The target was the CHP02436-containing protein from *Gemmatirosa kalamazoonensis*, of which the chain shown may be a single domain.

Target sequence: MAEGDSFRDLRVWQEAQMLARDVNRVVRAFPPTHADLADQMRRAARSVHANIAEGNGKSSRRDYVRLLYDSRASLQEVESDVEALRDTDLATAADVAQMHTRARHVGVLLNALIRSLKPPPNS

The binder was a minibinder of 68 residues.

Starting design: MDFEDEVDEAQDRLYKILEKIVYDGEPLTAEDIEIMESSLRVVEEYLEENPDDFDASEAIEQVREFAL

Structure prediction before any mutation:
């Protein structure tokens, strides 16, 4: 009953967890005037890996894919917020670049996973 | 196999190449590049008539970012 149940073996989940760690580290240093942005970014980054894990636990492929699309939407929110940081003093350029690169890698792996779960094309 | 099946398979080939770059960290071979270029032509042709297909557009964007 435990074989193949581990979302922890999914590289996309591992990378999404690392993304969330990077985001948490960066937003922890935000001043109180940007607490809402910090909370938003933290929640979006958590949703990326949480939706992957929840989807992996579904019994149907359709439900799994639905959750992966939710994960992709959260990832796009993270990407948008990370790009917005470029115009601020809230994070270093190195931290922004690191989060951006990892988010883009998660996006590739997430799309690859979604495609692996698509049913065969109809004739 | 109809054209939509061909477009679907082309996207699968593009994501195999992207995973090789992003996940495995391996360089592309000459054969990989040929596969990538032929698959891009198929997906780009599809997008001319289906410009609002997000998944196909995303595949092209990601290939442009990581492989080109």
């Amino acid at each position: 009953m435990a074989e193949g149940d581990s979302f922890r073996d999914l590289r996309v989940w591992q990378e999404a967890q690392m993304l969330a760690r990077d985001v948490n580290r960066v937003v922890r240093a935000f001043p109180p005037t940007h607490a809402d942005l910090a909370d938003q970014m933290r929640r979006a980054a958590r949703s990326v890996h949480a939706n992957i894990a929840e989807g992996n636990g579904k019994s149907s492929r359709r439900d799994y894919v639905r959750l992966l699309y939710d994960s992709r939407a959260s990832l796009q929110e993270v990407e948008s917020d990370v790009e917005a940081l470029r115009d601020t003093d809230l994070a270093t350029a190195a931290d922004v670049a690191q989060m951006h690169t990892r988010a883009r890698h998660v996006g590739v792996l997430l799309n690859a996973l979604i495609r692996s779960l698509k049913p065969p094309p109809n004739s | 196999m109809d054209f939509e099946d061909e477009v679907d398979e082309a996207q699968d080939r593009l994501y195999k190449i992207l995973e090789k770059i992003v996940y495995d960290g391996e360089p592309l071979t000459a054969e990989d590049i040929e596969i990538m270029e032929s698959s891009l032509r198929v997906v780009e042709e599809y997008l001319e008539e289906n410009p609002d297909d997000f998944d196909a557009s995303e595949a092209i964007e990601q290939v442009r970012e990581f492989a080109l």

In the starting design, helices 1 and 3 of the binder lay against the target, while helix 2 made no listed contact. On helix 1, Asp8 and Asp12 formed salt bridges with target Arg115, Tyr15 hydrogen-bonded to target Asn111, and Val22 sat against target His105 and Val108. On helix 3, Asp55 paired with target Arg72, Glu65 with target Arg104, and Phe66 covered target Arg104, His105 and Val108. The surface offered to the binder was thus a greasy strip bordered by arginines. Structures and binding effects alike were computed from models, and none has been tested by experiment.

Substitutions were tried in sequence, each on the running best, which at first was the starting design.

## Step 1: Asp12 to Gln, Asp55 to Glu, Glu65 to Asp

All three substitutions fell on acidic binder residues facing target arginines: Asp12 was paired with Arg115, Asp55 with Arg72, and Glu65 with Arg104. For binding to the target, the combination was predicted to be harmful, and the starting design remained the running best. In the model, Gln12 and Asp65 kept only marginal contact with their arginines, while Glu55 turned to target Arg115 and Lys118. New salt bridges appeared elsewhere, from binder Asp24 to target Arg11 and from binder Glu58 to target Arg72, but evidently did not compensate. A likely reason is that charge was lost at position 12 and reach at position 65, though the three effects cannot be separated.

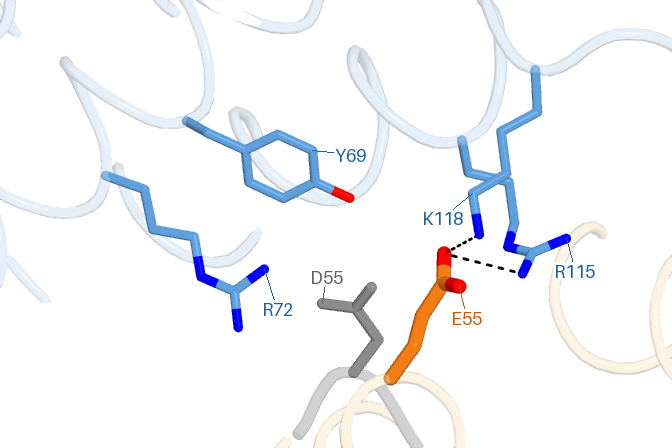
Close-up of Asp55 to Glu, with the old side chain in gray, the new one in orange and target residues Tyr69, Arg72, Arg115 and Lys118 in blue. Only one of the repeated predictions is pictured each time, with dashes for its possible hydrogen bonds; the discussion ignores those that don't recur across predictions.

## Step 2: Leu18 to Phe, Val22 to Ile, Asp55 to Asn

Leu18 lightly touched target Val108, Val22 packed against target His105 and Val108, and Asp55 held its salt bridge with target Arg72. Introducing the three substitutions together was predicted to decrease the binder's affinity for the target by a large margin, so they were dropped. The model no longer gave a trustworthy placement of the binder, so the new side chains' contacts are unknown. Two larger side chains on a close-fitting face and the loss of a charge opposite an arginine could each have contributed.

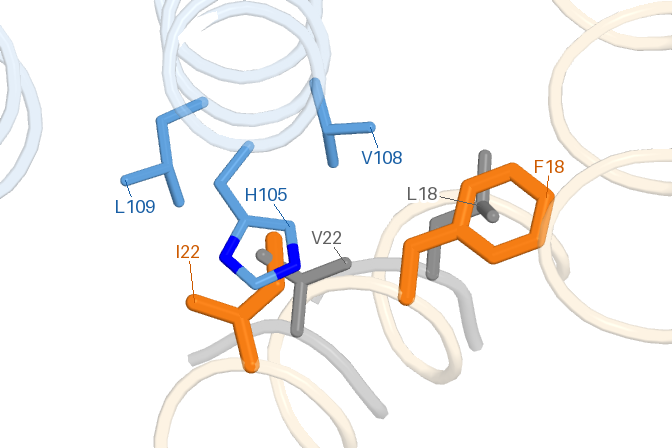
Close-up of Val22 to Ile and Leu18 to Phe, with target residues His105, Val108 and Leu109.

## Step 3: Ser38 to Ala, Gln62 to Leu

Ser38, on helix 2, had no steady contact with the target. Gln62, on helix 3, lay against target Val108 and hydrogen-bonded to target Asn111. Against the target, the double variant was a predicted improvement on the running best, and both substitutions were carried forward. Leu62 gave up the hydrogen bond but packed on target Arg104 and Val108. Nearby, binder Leu18 now packed on target Val108, Phe54 reached target Gln76, and Glu65 gained a hydrogen bond to target His100. Since Ala38 touched nothing on the target, the greasy side chain at 62 is the likelier source of the gain, though the pair was not split.

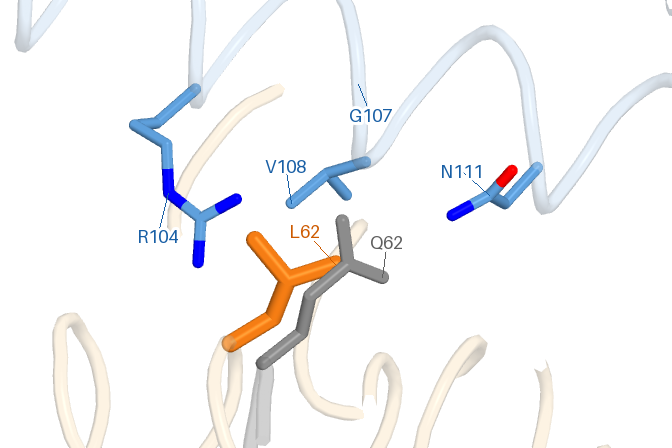
Close-up of Gln62 to Leu, with target residues Arg104, Gly107, Val108 and Asn111.

## Step 4: Gln11 to Ser, Phe54 to Leu, Glu61 to Pro

Gln11 rested on target Arg115, Phe54 on target Arg72 and Gln76, and Glu61 only grazed target Arg104. One would expect this triple variant, compared with the running best, to bind the target much more weakly; it was not kept. No reliable binding arrangement was predicted for it. Proline commonly disrupts a helix, and position 61 lies within helix 3, so that substitution is a plausible culprit, but the other two cannot be cleared.

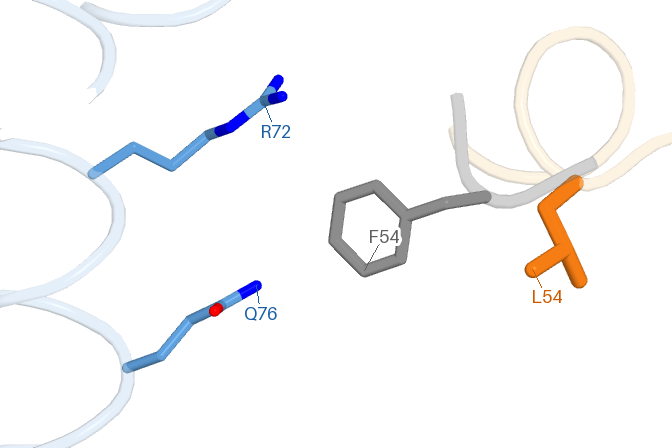
Close-up of Phe54 to Leu, with target residues Arg72 and Gln76.

## Step 5: Leu18 to Met, Glu61 to Asp

Leu18 packed on target Val108, and Glu61 still made only slight contact with target Arg104. For binding to the target, the pair was predicted to be harmful, and the running best stood. The direct contacts hardly changed: Met18 still covered target Val108, and Asp61 touched target Arg104 no better than Glu61 had. The differences lay nearby, where binder Glu58 exchanged its salt bridge with target Arg104 for one with target Arg72 and a hydrogen bond to target Asn111, and Phe54 lost target Gln76. The contacts do not show which substitution was responsible.

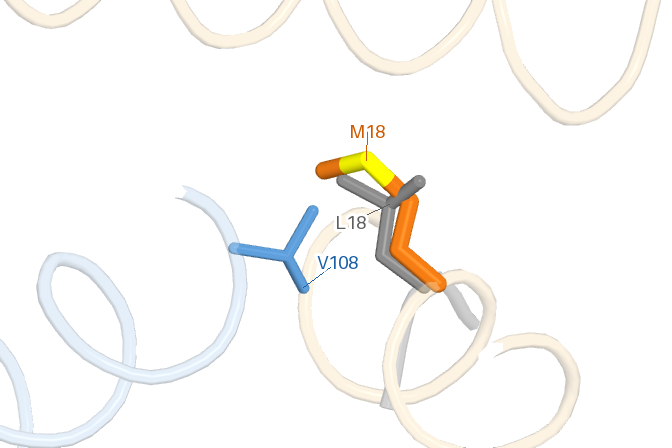
Close-up of Leu18 to Met, with target residue Val108.

## Step 6: Leu62 to Gly

This substitution removed the whole side chain that had packed on target Arg104 and Val108. Introducing it into the binder was predicted to decrease affinity for the target greatly, and Leu62 was retained. The binder shifted on the target, leaving Gly62 with only a trace of contact with Val108. Also lost were the contact of Phe54 with target Gln76, the salt bridge of Glu58 with target Arg104, and the hydrogen bond of Glu65 to target His100. With a single substitution made, the fall can be assigned to position 62, probably because glycine left the greasy contact unfilled.

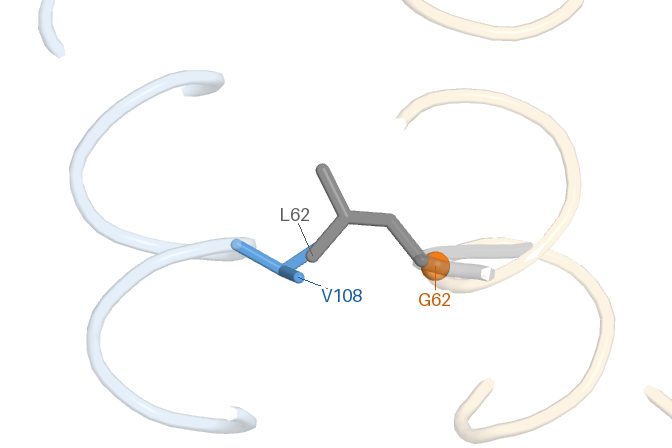
Close-up of Leu62 to Gly, with the old binder laid onto the new pose and target residue Val108 shown.

## Step 7: Asp55 to Trp

Asp55, on helix 3, was still joined to target Arg72 by a salt bridge. Against the target, the tryptophan variant was predicted to be a large regression from the running best, and Asp55 stayed. Trp55 in fact touched more of the target, lying against Tyr69, Arg72, Asn111 and Ile114, while binder Asp24 gained a salt bridge with target Arg11. The hydrogen bond from Glu65 to target His100 disappeared. The wider contact evidently did not repay the loss of the negative charge opposite Arg72, although the contacts alone do not explain so large a drop.

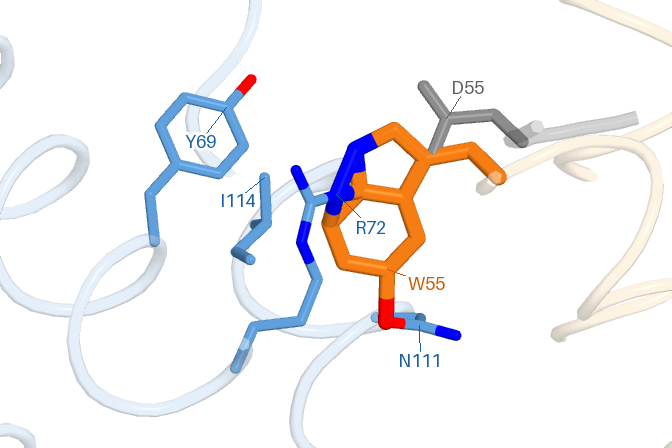
Close-up of Asp55 to Trp, with target residues Tyr69, Arg72, Asn111 and Ile114.

## Step 8: Glu65 to Gln

Glu65 hydrogen-bonded to target His100 and both packed on and formed a salt bridge with target Arg104. Glutamine has nearly the same size and shape but no charge. One would expect this variant, compared with the running best, to bind the target more weakly, so Glu65 was kept. Gln65 still packed on target Arg104 and hydrogen-bonded to it, but the salt bridge and the contact with His100 were gone. The missing charge is the simplest explanation.

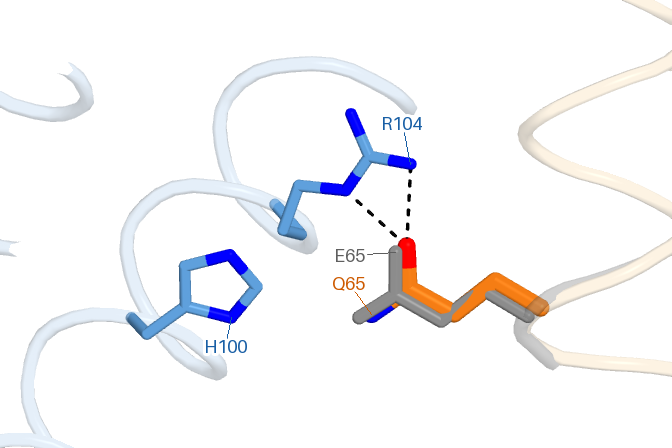
Close-up of Glu65 to Gln, with target residues His100 and Arg104.

## Step 9: Asp8 to Val, Val22 to Phe

Asp8 met target Arg115 twice, through a salt bridge from its side chain and a hydrogen bond from its backbone. Val22 packed on target His105, Val108 and Leu109. For binding to the target, the double substitution was predicted to be severely harmful, and it was discarded. The modeled complex lost its definition, so no new contacts can be described. Valine cannot pair with an arginine, and phenylalanine is much bulkier than valine; either change might account for the result.

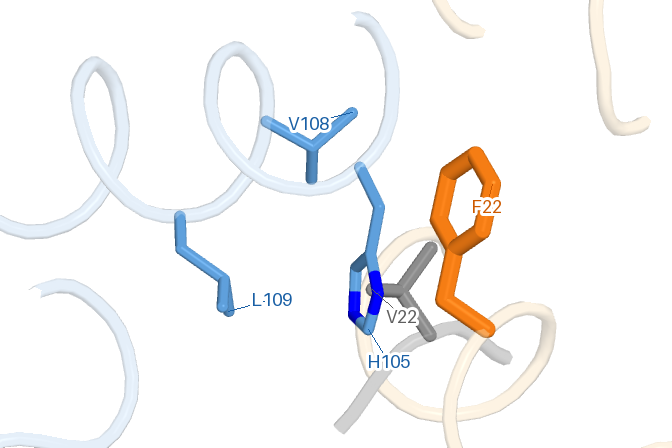
Close-up of Val22 to Phe, with target residues His105, Val108 and Leu109.

## Step 10: Tyr23 to Ser, Asp55 to Gly, Glu58 to Gln

Tyr23 packed on target Arg11 and Leu109, and its backbone hydrogen-bonded to Arg11. Asp55 and Glu58 formed salt bridges with target Arg72 and Arg104, respectively. Introducing all three substitutions was predicted to lower the binder's affinity for the target drastically, and the running best was unchanged. The prediction settled on no dependable pose. Two negative charges facing arginines had been removed along with an aromatic ring, which probably left too little to hold the interface, but the shares cannot be divided.

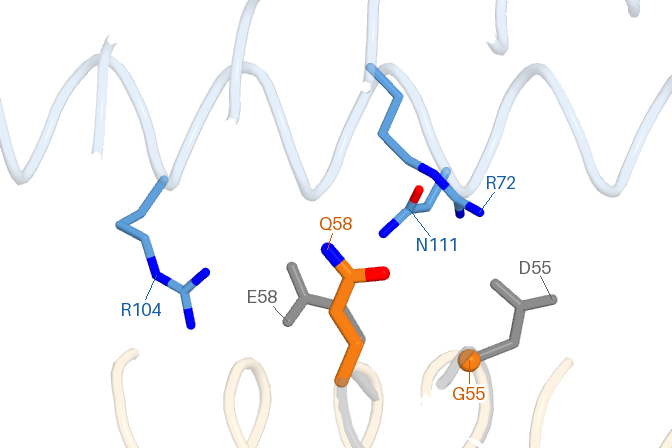
Close-up of Glu58 to Gln and Asp55 to Gly, with the variant laid onto the earlier design's pose and target residues Arg72, Arg104 and Asn111 shown.

## Step 11: Glu61 to Ser

Glu61 sat close to target Arg104 but made little of it. Against the target, the serine variant was a predicted improvement on the running best, and Ser61 was carried forward. The new side chain formed a hydrogen bond with target Arg104. A short polar group apparently suited this spot better than the longer acid, despite the arginine's positive charge.

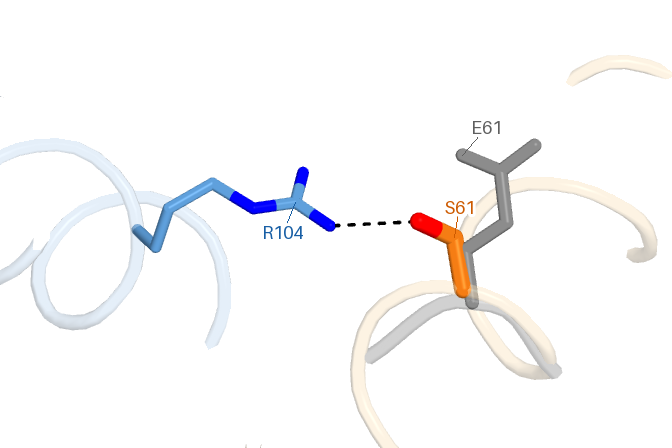
Close-up of Glu61 to Ser, with target residue Arg104.

## Step 12: Leu18 to His, Val22 to His

Both residues belonged to the greasy face of helix 1: Leu18 packed on target Val108, and Val22 on target His105 and Val108. One would expect the double histidine variant, compared with the running best, to bind the target far more weakly, and it was set aside. The model could not place it with confidence. Polar rings probably fit poorly against this largely nonpolar strip, though neither position was tested alone.

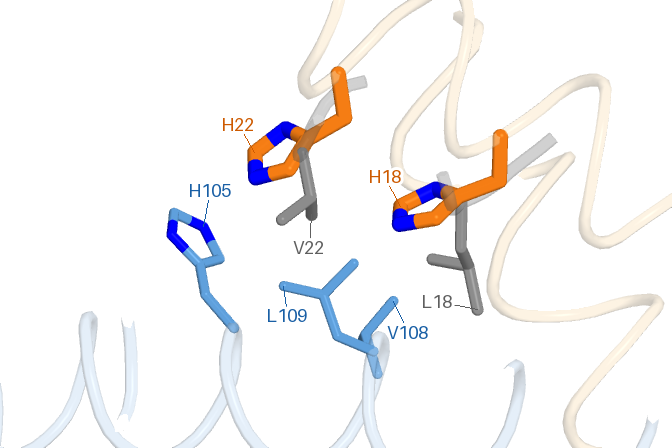
Close-up of Val22 to His and Leu18 to His, with target residues His105, Val108 and Leu109.

## Step 13: Ser61 to Leu

Ser61 held its hydrogen bond to target Arg104. For binding to the target, its replacement by leucine was predicted to be strongly harmful, and Ser61 remained. Leu61 made only faint contact with Arg104. Leucine has no group with which to form that hydrogen bond, which is the likely reason.

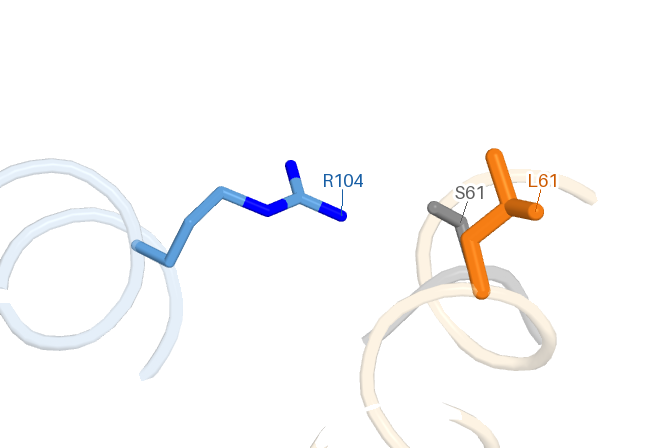
Close-up of Ser61 to Leu, with target residue Arg104.

## Step 14: Tyr15 to Ala

Tyr15, on helix 1, packed on target Val108, Asn111, Ala112 and Arg115 and hydrogen-bonded to Asn111. Introducing alanine here was predicted to decrease the binder's affinity for the target by a wide margin, so Tyr15 was kept. A convincing binding pose was no longer found. As the only substitution made, it marks Tyr15 as important to the modeled interface, presumably because alanine supplies neither the ring nor the hydroxyl.

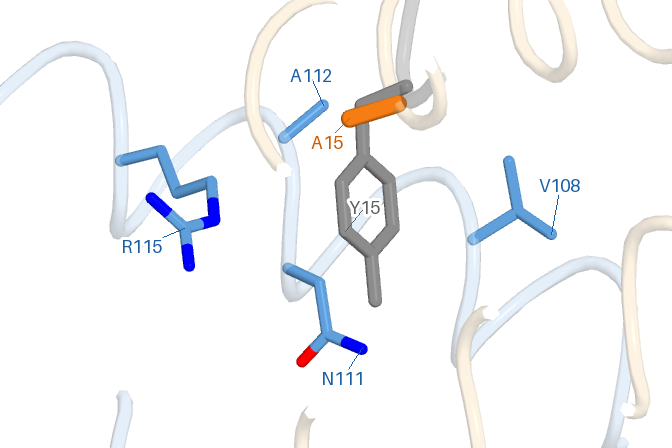
Close-up of Tyr15 to Ala, with target residues Val108, Asn111, Ala112 and Arg115.

## Step 15: Glu19 to Val, Tyr23 to Gln, Glu49 to Gln

Glu19 packed on target Ala112. Tyr23 covered target Arg11 and Leu109, with its backbone hydrogen-bonded to Arg11. Glu49, on helix 2, had no steady contact with the target. Against the target, the triple variant was a predicted improvement on the running best, and all three substitutions were carried forward. Val19 packed on target Leu109, whereas Gln23 kept only its contact with Arg11. Exchanging a charge for a greasy side chain beside Leu109 may have helped, but the three contributions were not isolated.

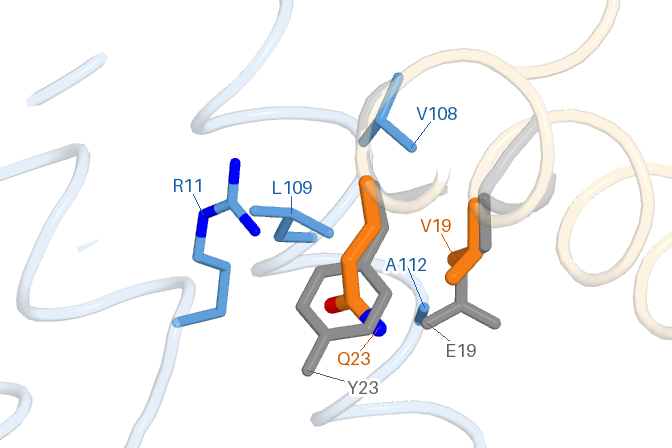
Close-up of Tyr23 to Gln and Glu19 to Val, with target residues Arg11, Val108, Leu109 and Ala112.

## Step 16: Glu48 to Ala, Ser57 to Ala

Neither Glu48, on helix 2, nor Ser57, on helix 3, had a steady contact with the target. One would expect the double variant to bind the target about as tightly as the running best, which therefore stayed as it was. The alanines made no steady contact either, which fits the flat result.

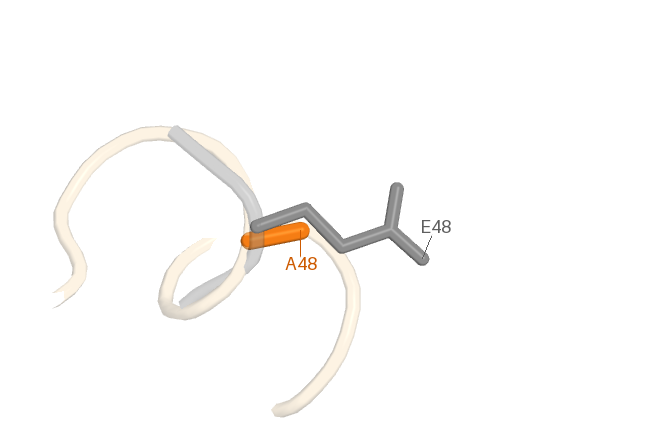
Close-up of Glu48 to Ala, with no target residue near enough to be drawn.

## Step 17: Gln11 to Ala, Gln23 to Leu, Phe66 to Tyr

Gln11 packed on target Arg115, Gln23 on target Arg11, and Phe66 on target Arg104, His105 and Val108. For binding to the target, the three substitutions together were predicted to be profoundly harmful, and none was kept. The modeled pose was not reliable. Tyrosine adds a polar hydroxyl to a ring that had lain partly against Val108, which may have been unwelcome, but the blame cannot be assigned.

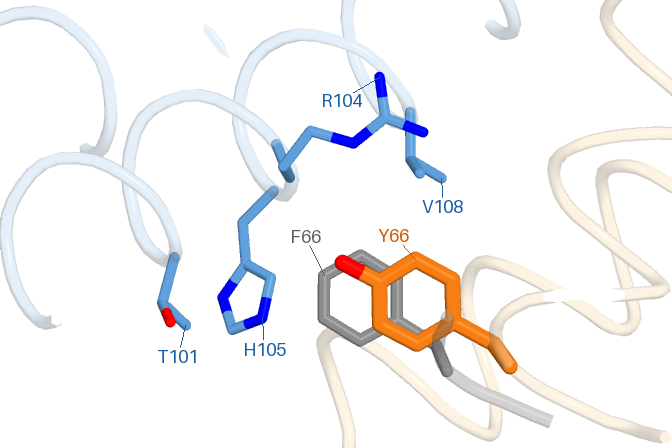
Close-up of Phe66 to Tyr, with target residues Thr101, Arg104, His105 and Val108.

## Step 18: Gln11 to Met, Arg13 to Lys, Glu45 to Lys

Only Gln11 touched the target, against Arg115; Arg13 and Glu45 made no steady contact. Introducing the three substitutions was predicted to leave the binder's affinity for the target about unchanged, and the running best was retained. Met11 packed on Arg115 as Gln11 had, and the two lysines remained without steady contacts. Methionine is similar in length to glutamine, which may be why the contact survived.

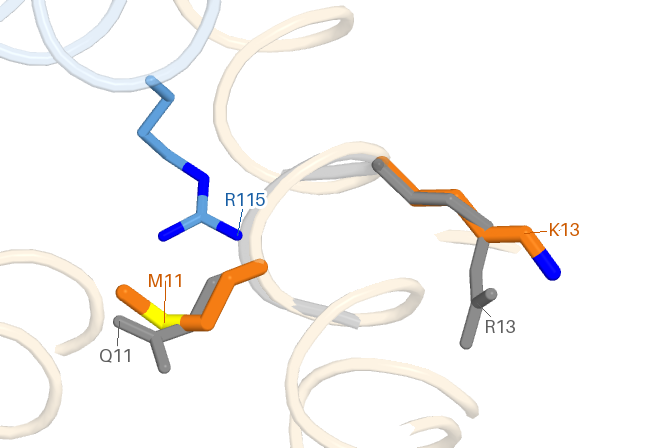
Close-up of Gln11 to Met and Arg13 to Lys, with target residue Arg115.

## Step 19: Glu45 to Lys

Glu45, on helix 2, had no steady contact with the target. Against the target, this substitution alone was predicted to make essentially no change from the running best, and it was not carried forward. Lys45 also lacked a steady contact, so even a reversal of charge had little at the interface to act on.

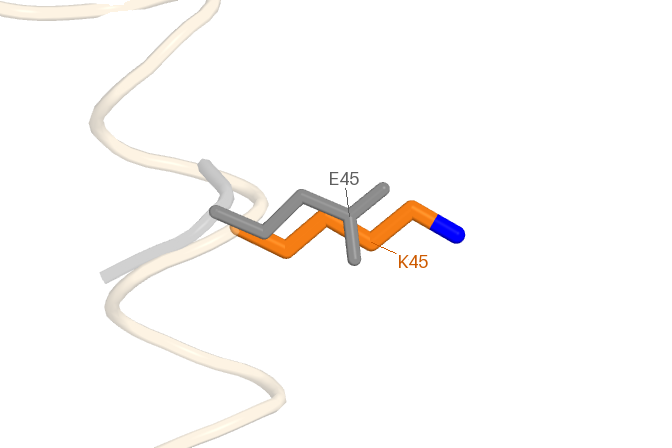
Close-up of Glu45 to Lys, with no target residue near enough to be drawn.

## The resulting design

The overall best was the variant from step 15, which carried Glu19 to Val, Tyr23 to Gln, Ser38 to Ala, Glu49 to Gln, Glu61 to Ser and Gln62 to Leu. It was predicted to bind far better than the starting design.

Final design: MDFEDEVDEAQDRLYKILVKIVQDGEPLTAEDIEIMEASLRVVEEYLEQNPDDFDASEAISLVREFAL

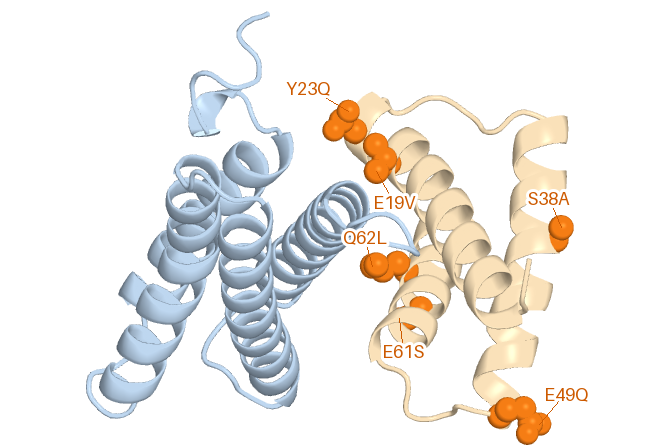
The whole final complex, with the target in pale blue, the binder in pale orange and the side chains that differ from the start as orange spheres.

## What this target favored in a binder

The predictions favored a greasy core with charged and polar contacts around it. At the core, position 62 called for a nonpolar side chain against target Val108 and Arg104: leucine accompanied a gain, and glycine alone brought a large loss. Tyr15 was similarly hard to replace, at least by alanine. Leu18, Val22 and Phe66 are best left as they are, since every variant tried there fared worse, though always in company. Valine at 19 is a reasonable choice beside target Leu109, with the same reservation.

Around the core, the target's arginines favored acids of the right length. Glu65 needed its charge opposite Arg104, and Asp55 opposite Arg72 was not matched by tryptophan. Asp8 and Asp12 facing Arg115, and Glu58 facing Arg104, probably matter too, but were changed only in combinations. An acid was not always the answer, however: near Arg104, position 61 favored serine over both glutamate and leucine.

Position 11 tolerated methionine, and the helix 2 positions away from the target had little predicted influence where the evidence was clear, at 45 and 48. What the predictions most advise against is emptying the contact at 62, removing the Tyr15 side chain, or trading the charges at 55 and 65 for neutral groups.